# Fitting a minibinder to a Parapedobacter thioredoxin-like protein

A tryptophan just ahead of a pair of cysteines marks this site on the target, a thiol-disulfide isomerase or thioredoxin from Parapedobacter. The binder is an 81-residue, three-helix miniprotein. Every complex described here is a computed model, and every outcome is a prediction drawn from it, not a measurement.

Target sequence: MKFVQILIFSAFFMQLALGQEAPAVSKTEFSEAALHQPLFGLDGQQATAGSILEASKGKTVLLYIWATWCPDCLKGFPELYAFQKANPDVRVVYFSLDREEQRWQEGIRKFKLEGEHYWFKTDWKNDFTDAIDLNWIPRYLIISPDGKIAKYYAVKADDPELQQAVDALR

Starting binder: MRKAEELTMDDYEDAVLEFFAFLEKHGEELAETPEGRRALENFQRARRKPNSAGSTDEDLRRFFERLKALFAEAQKVLAAQ

The predicted pose of the binder on its target:
Amino acid sequence: MKFVQILIFSAFFMQLALGQEAPAVSKTEFSEAALHQPLFGLDGQQATAGSILEASKGKTVLLYIWATWCPDCLKGFPELYAFQKANPDVRVVYFSLDREEQRWQEGIRKFKLEGEHYWFKTDWKNDFTDAIDLNWIPRYLIISPDGKIAKYYAVKADDPELQQAVDALR
Amino acid sequence: MRKAEELTMDDYEDAVLEFFAFLEKHGEELAETPEGRRALENFQRARRKPNSAGSTDEDLRRFFERLKALFAEAQKVLAAQ
């Protein structure tokens, strides 16, 4: 009961006090540069953002940009678990900004993150993160079954616009 | 109390989650006073950099070191209430 009040209070101040802002213009498609961004799976095999998203065609995707060292990512896992439980038809895909492979893999196990996992193996700046105007993690996107971006910007798994976008695609 | 440069990534993750759990339990009480609201604001400012684009391992280390002081600050405010 008490924590519900602090969460509502903190969310309000986070958006006004922290300076994080949604990009001025939302995008509905990924650029070619974004789609060519390399990522690495848990088996060490290289993929591209394009090949990962192509493999998910036919399903609504929650795309989650995160890292084990990200405080708000760690705080948000319970809400992510709730989202996954409420939406078993949504494929969850993780792109990690972790700086070391071992820590990335250990974090997946420690926090029991279910879904498809990939690792950028880059700094913050790469062709994909540039294409989505990444300024903060955690970052969530909803991708439609046809590969379009249905929800461009969210920083909390319990953002009601994430669920609204999923519902609109059903 | 350990020196920050010798702590593991597990220690970092656990400390972060411990402080968020502390705020879950005591955050409403902290928010009832100006001192408690300042402690909450100090934490909100401190966690901005690690979540922000361009954060570095040094930013993470600074945040981790600061968590102990932030925890102590919040506990001191509660003890005075």

Each variant is compared with the parent sequence, meaning the best design so far. All mutations are in the binder.

## 1. Arg45 to Asn, Asp57 to Glu

What happens when Arg45, on helix 2 with no steady target contact, becomes Asn, and Asp57, on helix 3 and salt-bridged to target Arg99, becomes Glu?

Predicted binding is essentially unchanged, and the parent sequence stays. Asn45 also finds no partner, while Glu57 keeps the bridge, which apparently tolerates either length of acid.

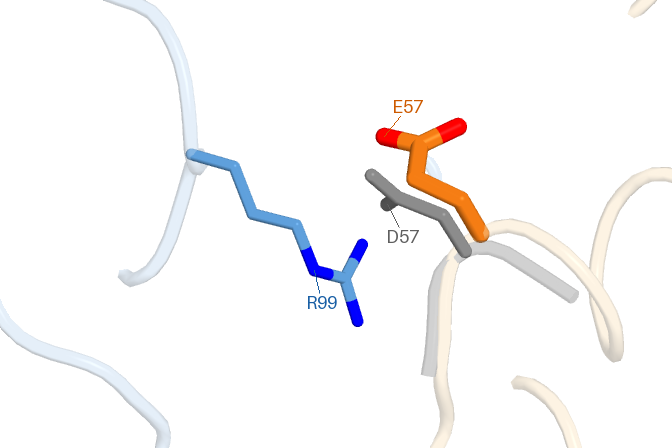
Asp57 to Glu beside target Arg99, with the old side chain gray, the new one orange and target residues blue. Here and below, any dashes link polar atoms that lie close in one sampled model; only those that persist from model to model count as bonds in the text.

## 2. Val16 to Ser, Arg47 to Val

Val16 on helix 1 rests against target Pro71 and Leu74, and Arg47 on helix 2 pairs with target Asp72. How do Ser16 and Val47 compare?

The modelled interaction gets much weaker. Ser16 makes no lasting contact, and Val47 trades the salt bridge for contact with Pro71. Lost packing, lost charge pairing or both could be responsible.

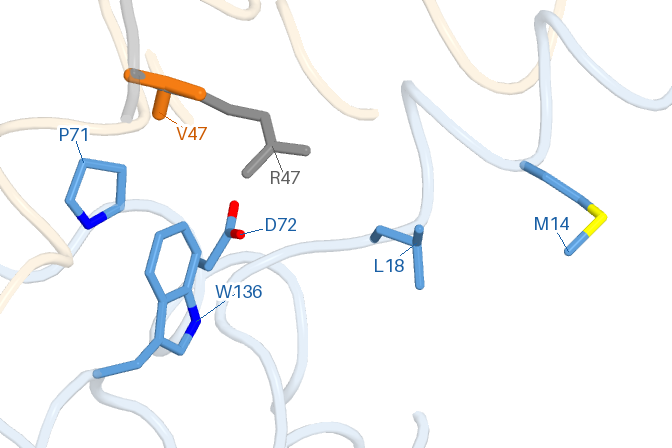
Arg47 to Val near target Pro71, Asp72 and Trp136.

## 3. Val16 to Thr, Arg48 to Glu

What if Val16, against target Pro71 and Leu74, becomes Thr, while Arg48, lying on target Trp136 from helix 2, becomes Glu?

This variant outperforms the parent sequence in silico and replaces it. Both new residues keep the old contacts, and binder Glu13 gains a salt bridge to target Arg103. Threonine is branched like valine, which may preserve packing that serine could not. Neither mutation can be credited alone.

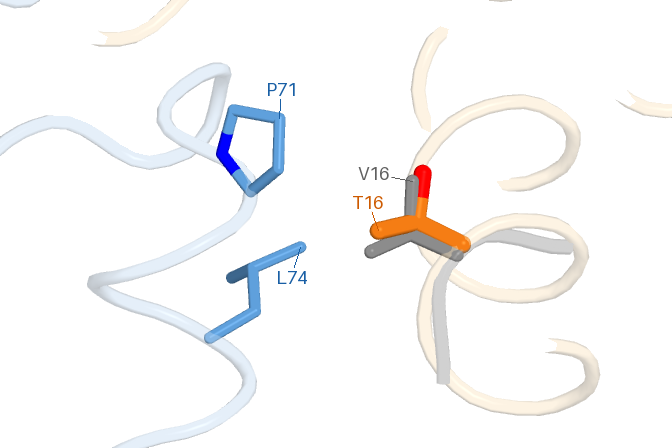
Val16 to Thr beside target Pro71 and Leu74.

## 4. Glu48 to Lys

Does it matter if Glu48, resting on target Trp136, reverses its charge by becoming Lys?

Predicted binding stays about the same, so Glu48 remains. Lys48 also lies against Trp136, although binder Arg47 loses its packing against target Asp72. The ring may be meeting the side chain's carbon stem, with little regard for the charge at its tip.

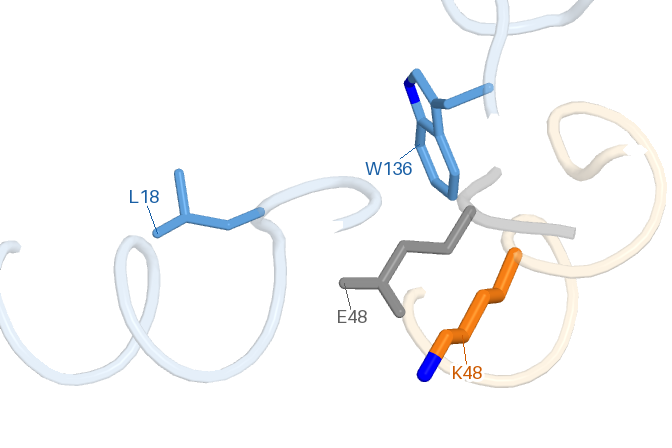
Glu48 to Lys near target Leu18 and Trp136.

## 5. Phe20 to Asp, Ala53 to Asn

Phe20 on helix 1 covers target Pro71 and Lys75. Ala53, in the loop after helix 2, sits against target Trp124 and Asn135, with a backbone hydrogen bond to the latter. What do Asp20 and Asn53 do?

Predicted binding is sharply reduced, and the binder cannot be placed reliably. There are no new contacts to interpret, but a charge replacing a hydrophobic ring and crowding in the loop are both plausible causes.

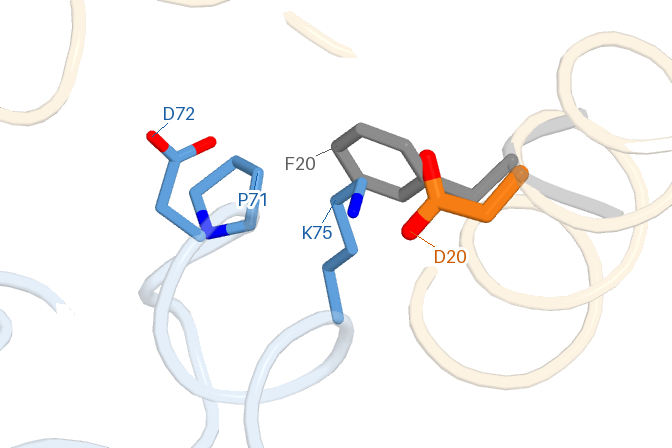
Phe20 to Asp near target Pro71, Asp72 and Lys75, with the variant laid onto the earlier design's pose.

## 6. Met9 to Asn, Ala53 to Ser

How does the binder fare when Met9, touching target Trp69 and Arg103 from helix 1, becomes Asn, and Ala53, against target Trp124 and Asn135, becomes Ser?

It underperforms by a wide margin in silico, with no dependable bound arrangement. Both mutations make a nonpolar contact polar, which may be costly where water is excluded. Position 53 is again a suspect, though it has not changed alone.

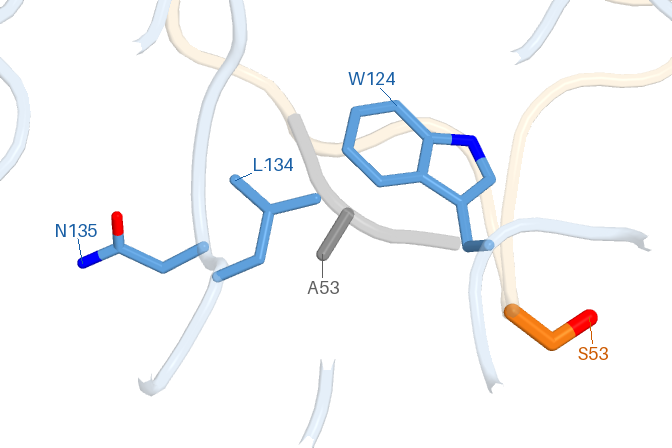
Ala53 to Ser near target Trp124, Leu134 and Asn135, with the variant superimposed on the earlier design's pose.

## 7. Pro50 to Leu

Pro50, near the end of helix 2, touches target Pro71. What follows when it becomes Leu?

Predicted binding is stronger, and Leu50 joins the parent sequence. It reaches target Trp69 as well as Pro71, and binder Asn51 now also meets Pro71. Fuller coverage of this hydrophobic patch probably outweighs the losses elsewhere: binder Met9 leaves target Trp69 and Arg103, and binder Asp10 loses its salt bridge to target Lys110.

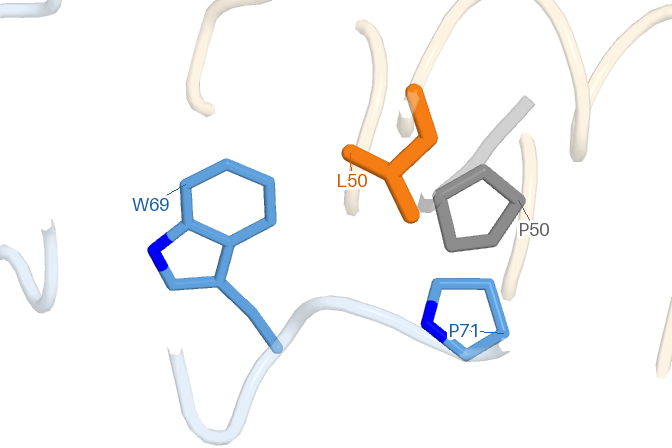
Pro50 to Leu beside target Trp69 and Pro71.

## 8. Glu48 to Trp

What if Glu48, now touching target Leu16 and Trp136, becomes a bulky Trp?

The modelled interaction holds about steady, and the mutation is not kept. Trp48 contacts Trp136 but not Leu16, so the added aromatic surface seems to offer no net advantage.

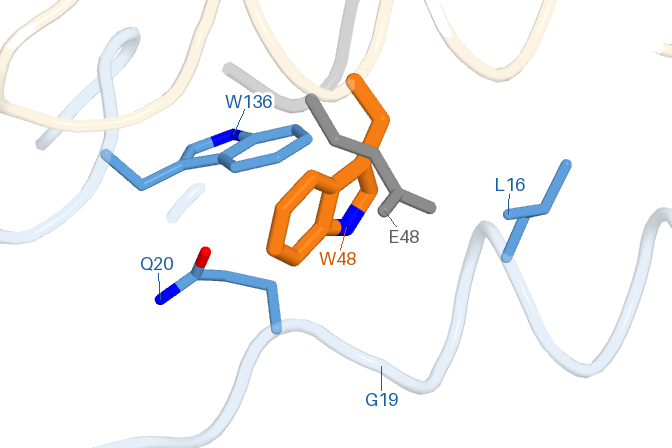
Glu48 to Trp near target Leu16 and Trp136.

## 9. Phe20 to Leu

How does Leu compare with Phe20 against target Pro71 and Lys75?

Predicted binding is about equal, and Phe20 stays. Leu20 touches only Lys75, while binder Thr16 and Asn51 slip off target Leu74 and Pro71, respectively. A sizeable hydrophobic side chain appears sufficient here, even without a ring.

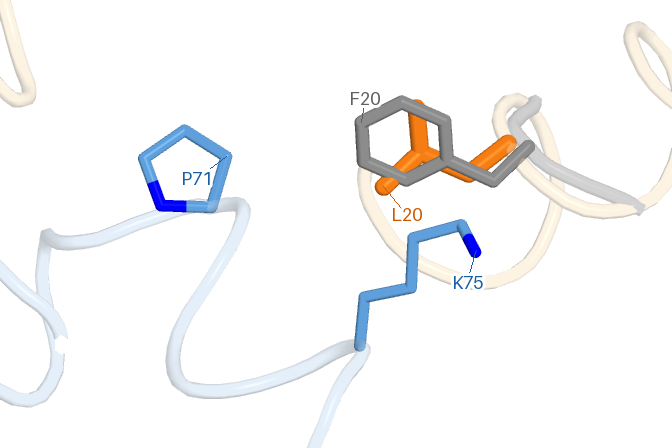
Phe20 to Leu beside target Pro71 and Lys75, with the old binder laid onto the new pose.

## 10. Phe20 to Gly, Leu50 to Tyr

What comes of changing Phe20, on target Pro71 and Lys75, to Gly, together with Leu50, on target Trp69 and Pro71, to Tyr?

Predicted binding is far weaker, and the binder's position becomes uncertain. Glycine removes a side chain and may loosen helix 1, while tyrosine may be too large for leucine's place. Their effects cannot be separated.

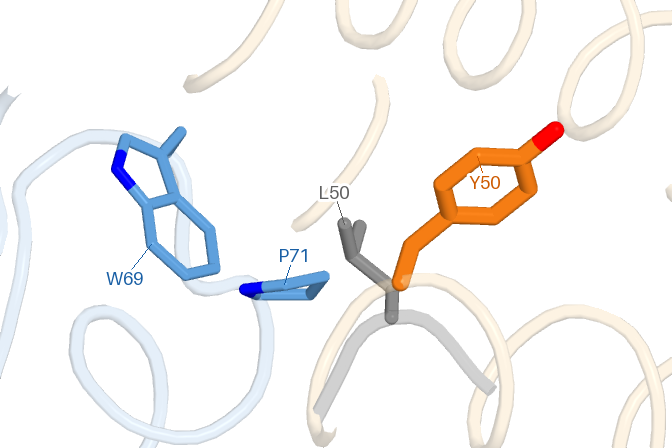
Leu50 to Tyr near target Trp69 and Pro71.

## 11. Leu23 to Val

Leu23 on helix 1 meets Phe13 in the target's N-terminal helix. What does shortening it to Val do?

It leaves predicted binding essentially unchanged, and Leu23 is retained. Val23 touches target Phe9 as well as Phe13, suggesting that these rings accept either aliphatic shape.

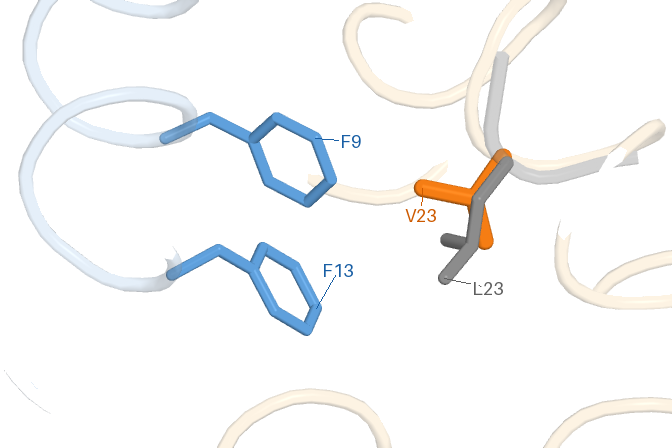
Leu23 to Val beside target Phe9 and Phe13.

## 12. Glu48 to Arg, Ser55 to Glu

Glu48 lies against target Leu16 and Trp136. Loop residue Ser55 hydrogen-bonds to target Arg99 and Trp124 through its backbone, and to Trp124 through its side chain. What happens with Arg48 and Glu55?

The variant underperforms in silico. Arg48 keeps Trp136 and bonds to the backbone of target Gln15, while Glu55 switches to target Trp69 and a salt bridge with Arg103. Binder residues 47, 51 and 52 gain contacts, but Ala53 loses its Trp124 packing and its backbone bond to target Asn135. Since position 48 has been tolerant, a displaced loop is the likelier cause, though this is unproven.

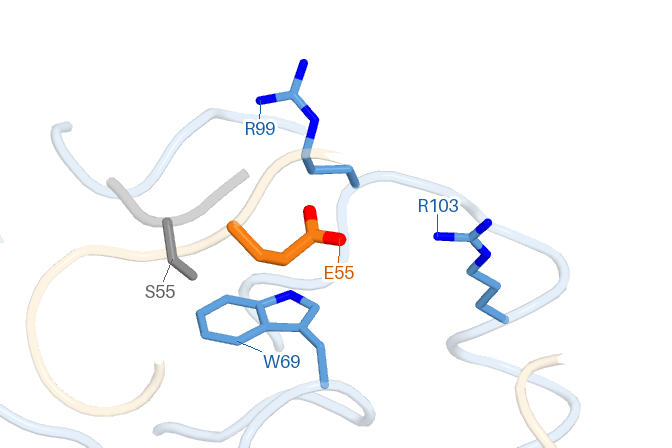
Ser55 to Glu near target Trp69, Arg99 and Arg103, with the old binder overlaid on the new pose.

## 13. Leu40 to Val

What is the effect of trimming Leu40, which reaches target Phe9 and Phe13 from helix 2, to Val?

The variant roughly matches the parent sequence in silico and is not adopted. Val40 no longer holds either ring, so these contacts probably contribute little.

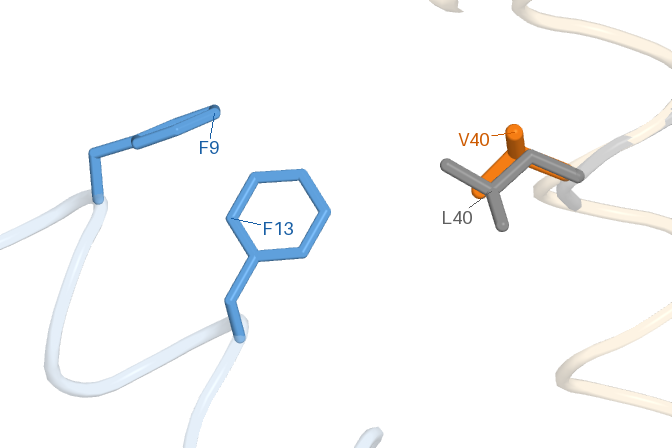
Leu40 to Val near target Phe9 and Phe13.

## 14. Ala31 to Ile, Leu60 to Pro

Ala31 on helix 1 only grazes target Phe9, and Leu60 on helix 3 leans on target Trp69. How do Ile31 and Pro60 fare?

The modelled interaction gets far weaker. Ile31 contacts target Phe9 and Phe12, Pro60 still meets Trp69, and binder Asp10 regains its bridge. However, binder Leu17 leaves target Phe111, Asn51 leaves target Pro71, and Ala53 loses its backbone bond to target Asn135. Proline may distort helix 3, though Ile31 could also shift the binder.

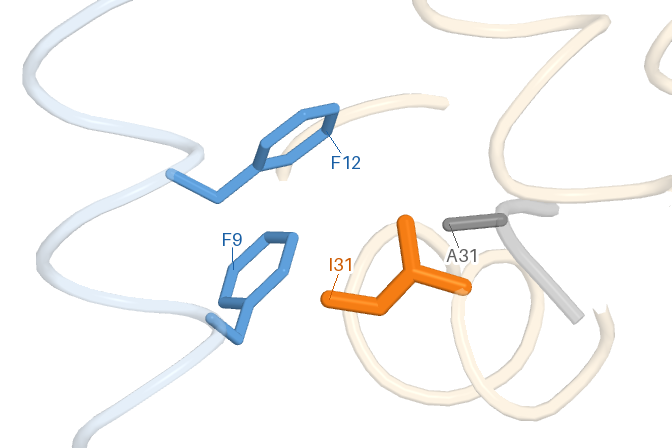
Ala31 to Ile beside target Phe9 and Phe12, with the old binder laid onto the new pose.

## 15. Gly54 to Ile

What happens when Gly54, a loop residue just brushing target Trp124, becomes Ile?

Predicted binding is greatly reduced. Ile54 settles on target Trp69, which binder Leu50 gives up, while Asn51 and Ala53 come off target Pro71 and Trp124, respectively. Added contacts from helix 1 to target Arg103 and Lys110 do not compensate. The loop probably needs glycine's small size or backbone freedom.

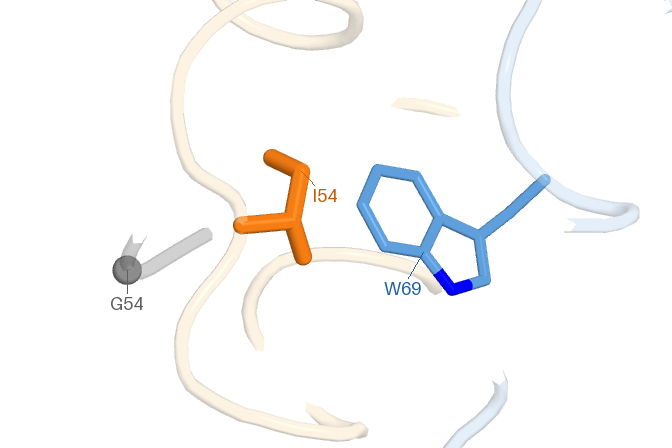
Gly54 to Ile beside target Trp69, with the old binder superimposed on the new pose.

## What does this target want from a binder?

The best design carries Val16 to Thr, Arg48 to Glu and Pro50 to Leu. Its interface is modelled with confidence, and its predicted binding is far stronger than that of the starting binder.

Final binder: MRKAEELTMDDYEDATLEFFAFLEKHGEELAETPEGRRALENFQRAREKLNSAGSTDEDLRRFFERLKALFAEAQKVLAAQ

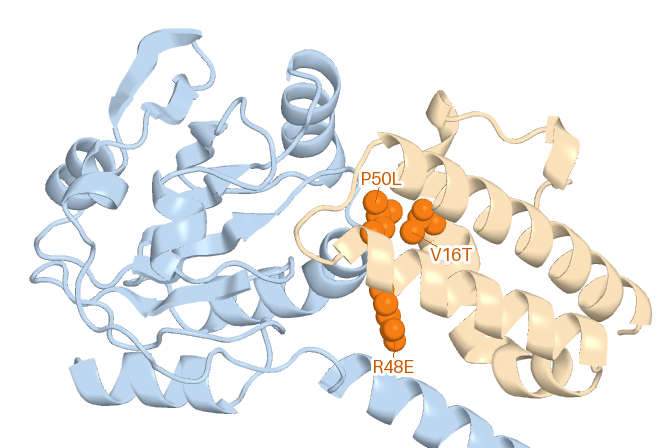
The final complex, with the target pale blue, the binder pale orange and side chains that differ from the start as orange spheres.

The predictions favor largely hydrophobic cover over target Trp69, Pro71 and Leu74. Binder Leu50 has the clearest support, alongside a small branched residue at 16 and Phe or Leu at 20. Tyr12, Leu17, Leu60 and Phe63 complete the patch. Around it, the favored design pairs Glu13 and Asp14 with target Lys110, Arg47 with target Asp72, and an acid at 57 with target Arg99, while Asn51 hydrogen-bonds to target Asp72 and Ile137. Most of these supporting residues are not tested individually.

The models also favor small loop residues, Ala53, Gly54 and Ser55, near target Trp124 and Asn135. Positions 23, 40, 45 and 48 look tolerant. Bulk at 54 is the clearest thing to avoid. Paired mutations also caution against polar replacements at 53, Glu at 55, Ser at 16, Asp or Gly at 20, Tyr at 50, losing Arg47, and proline at 60.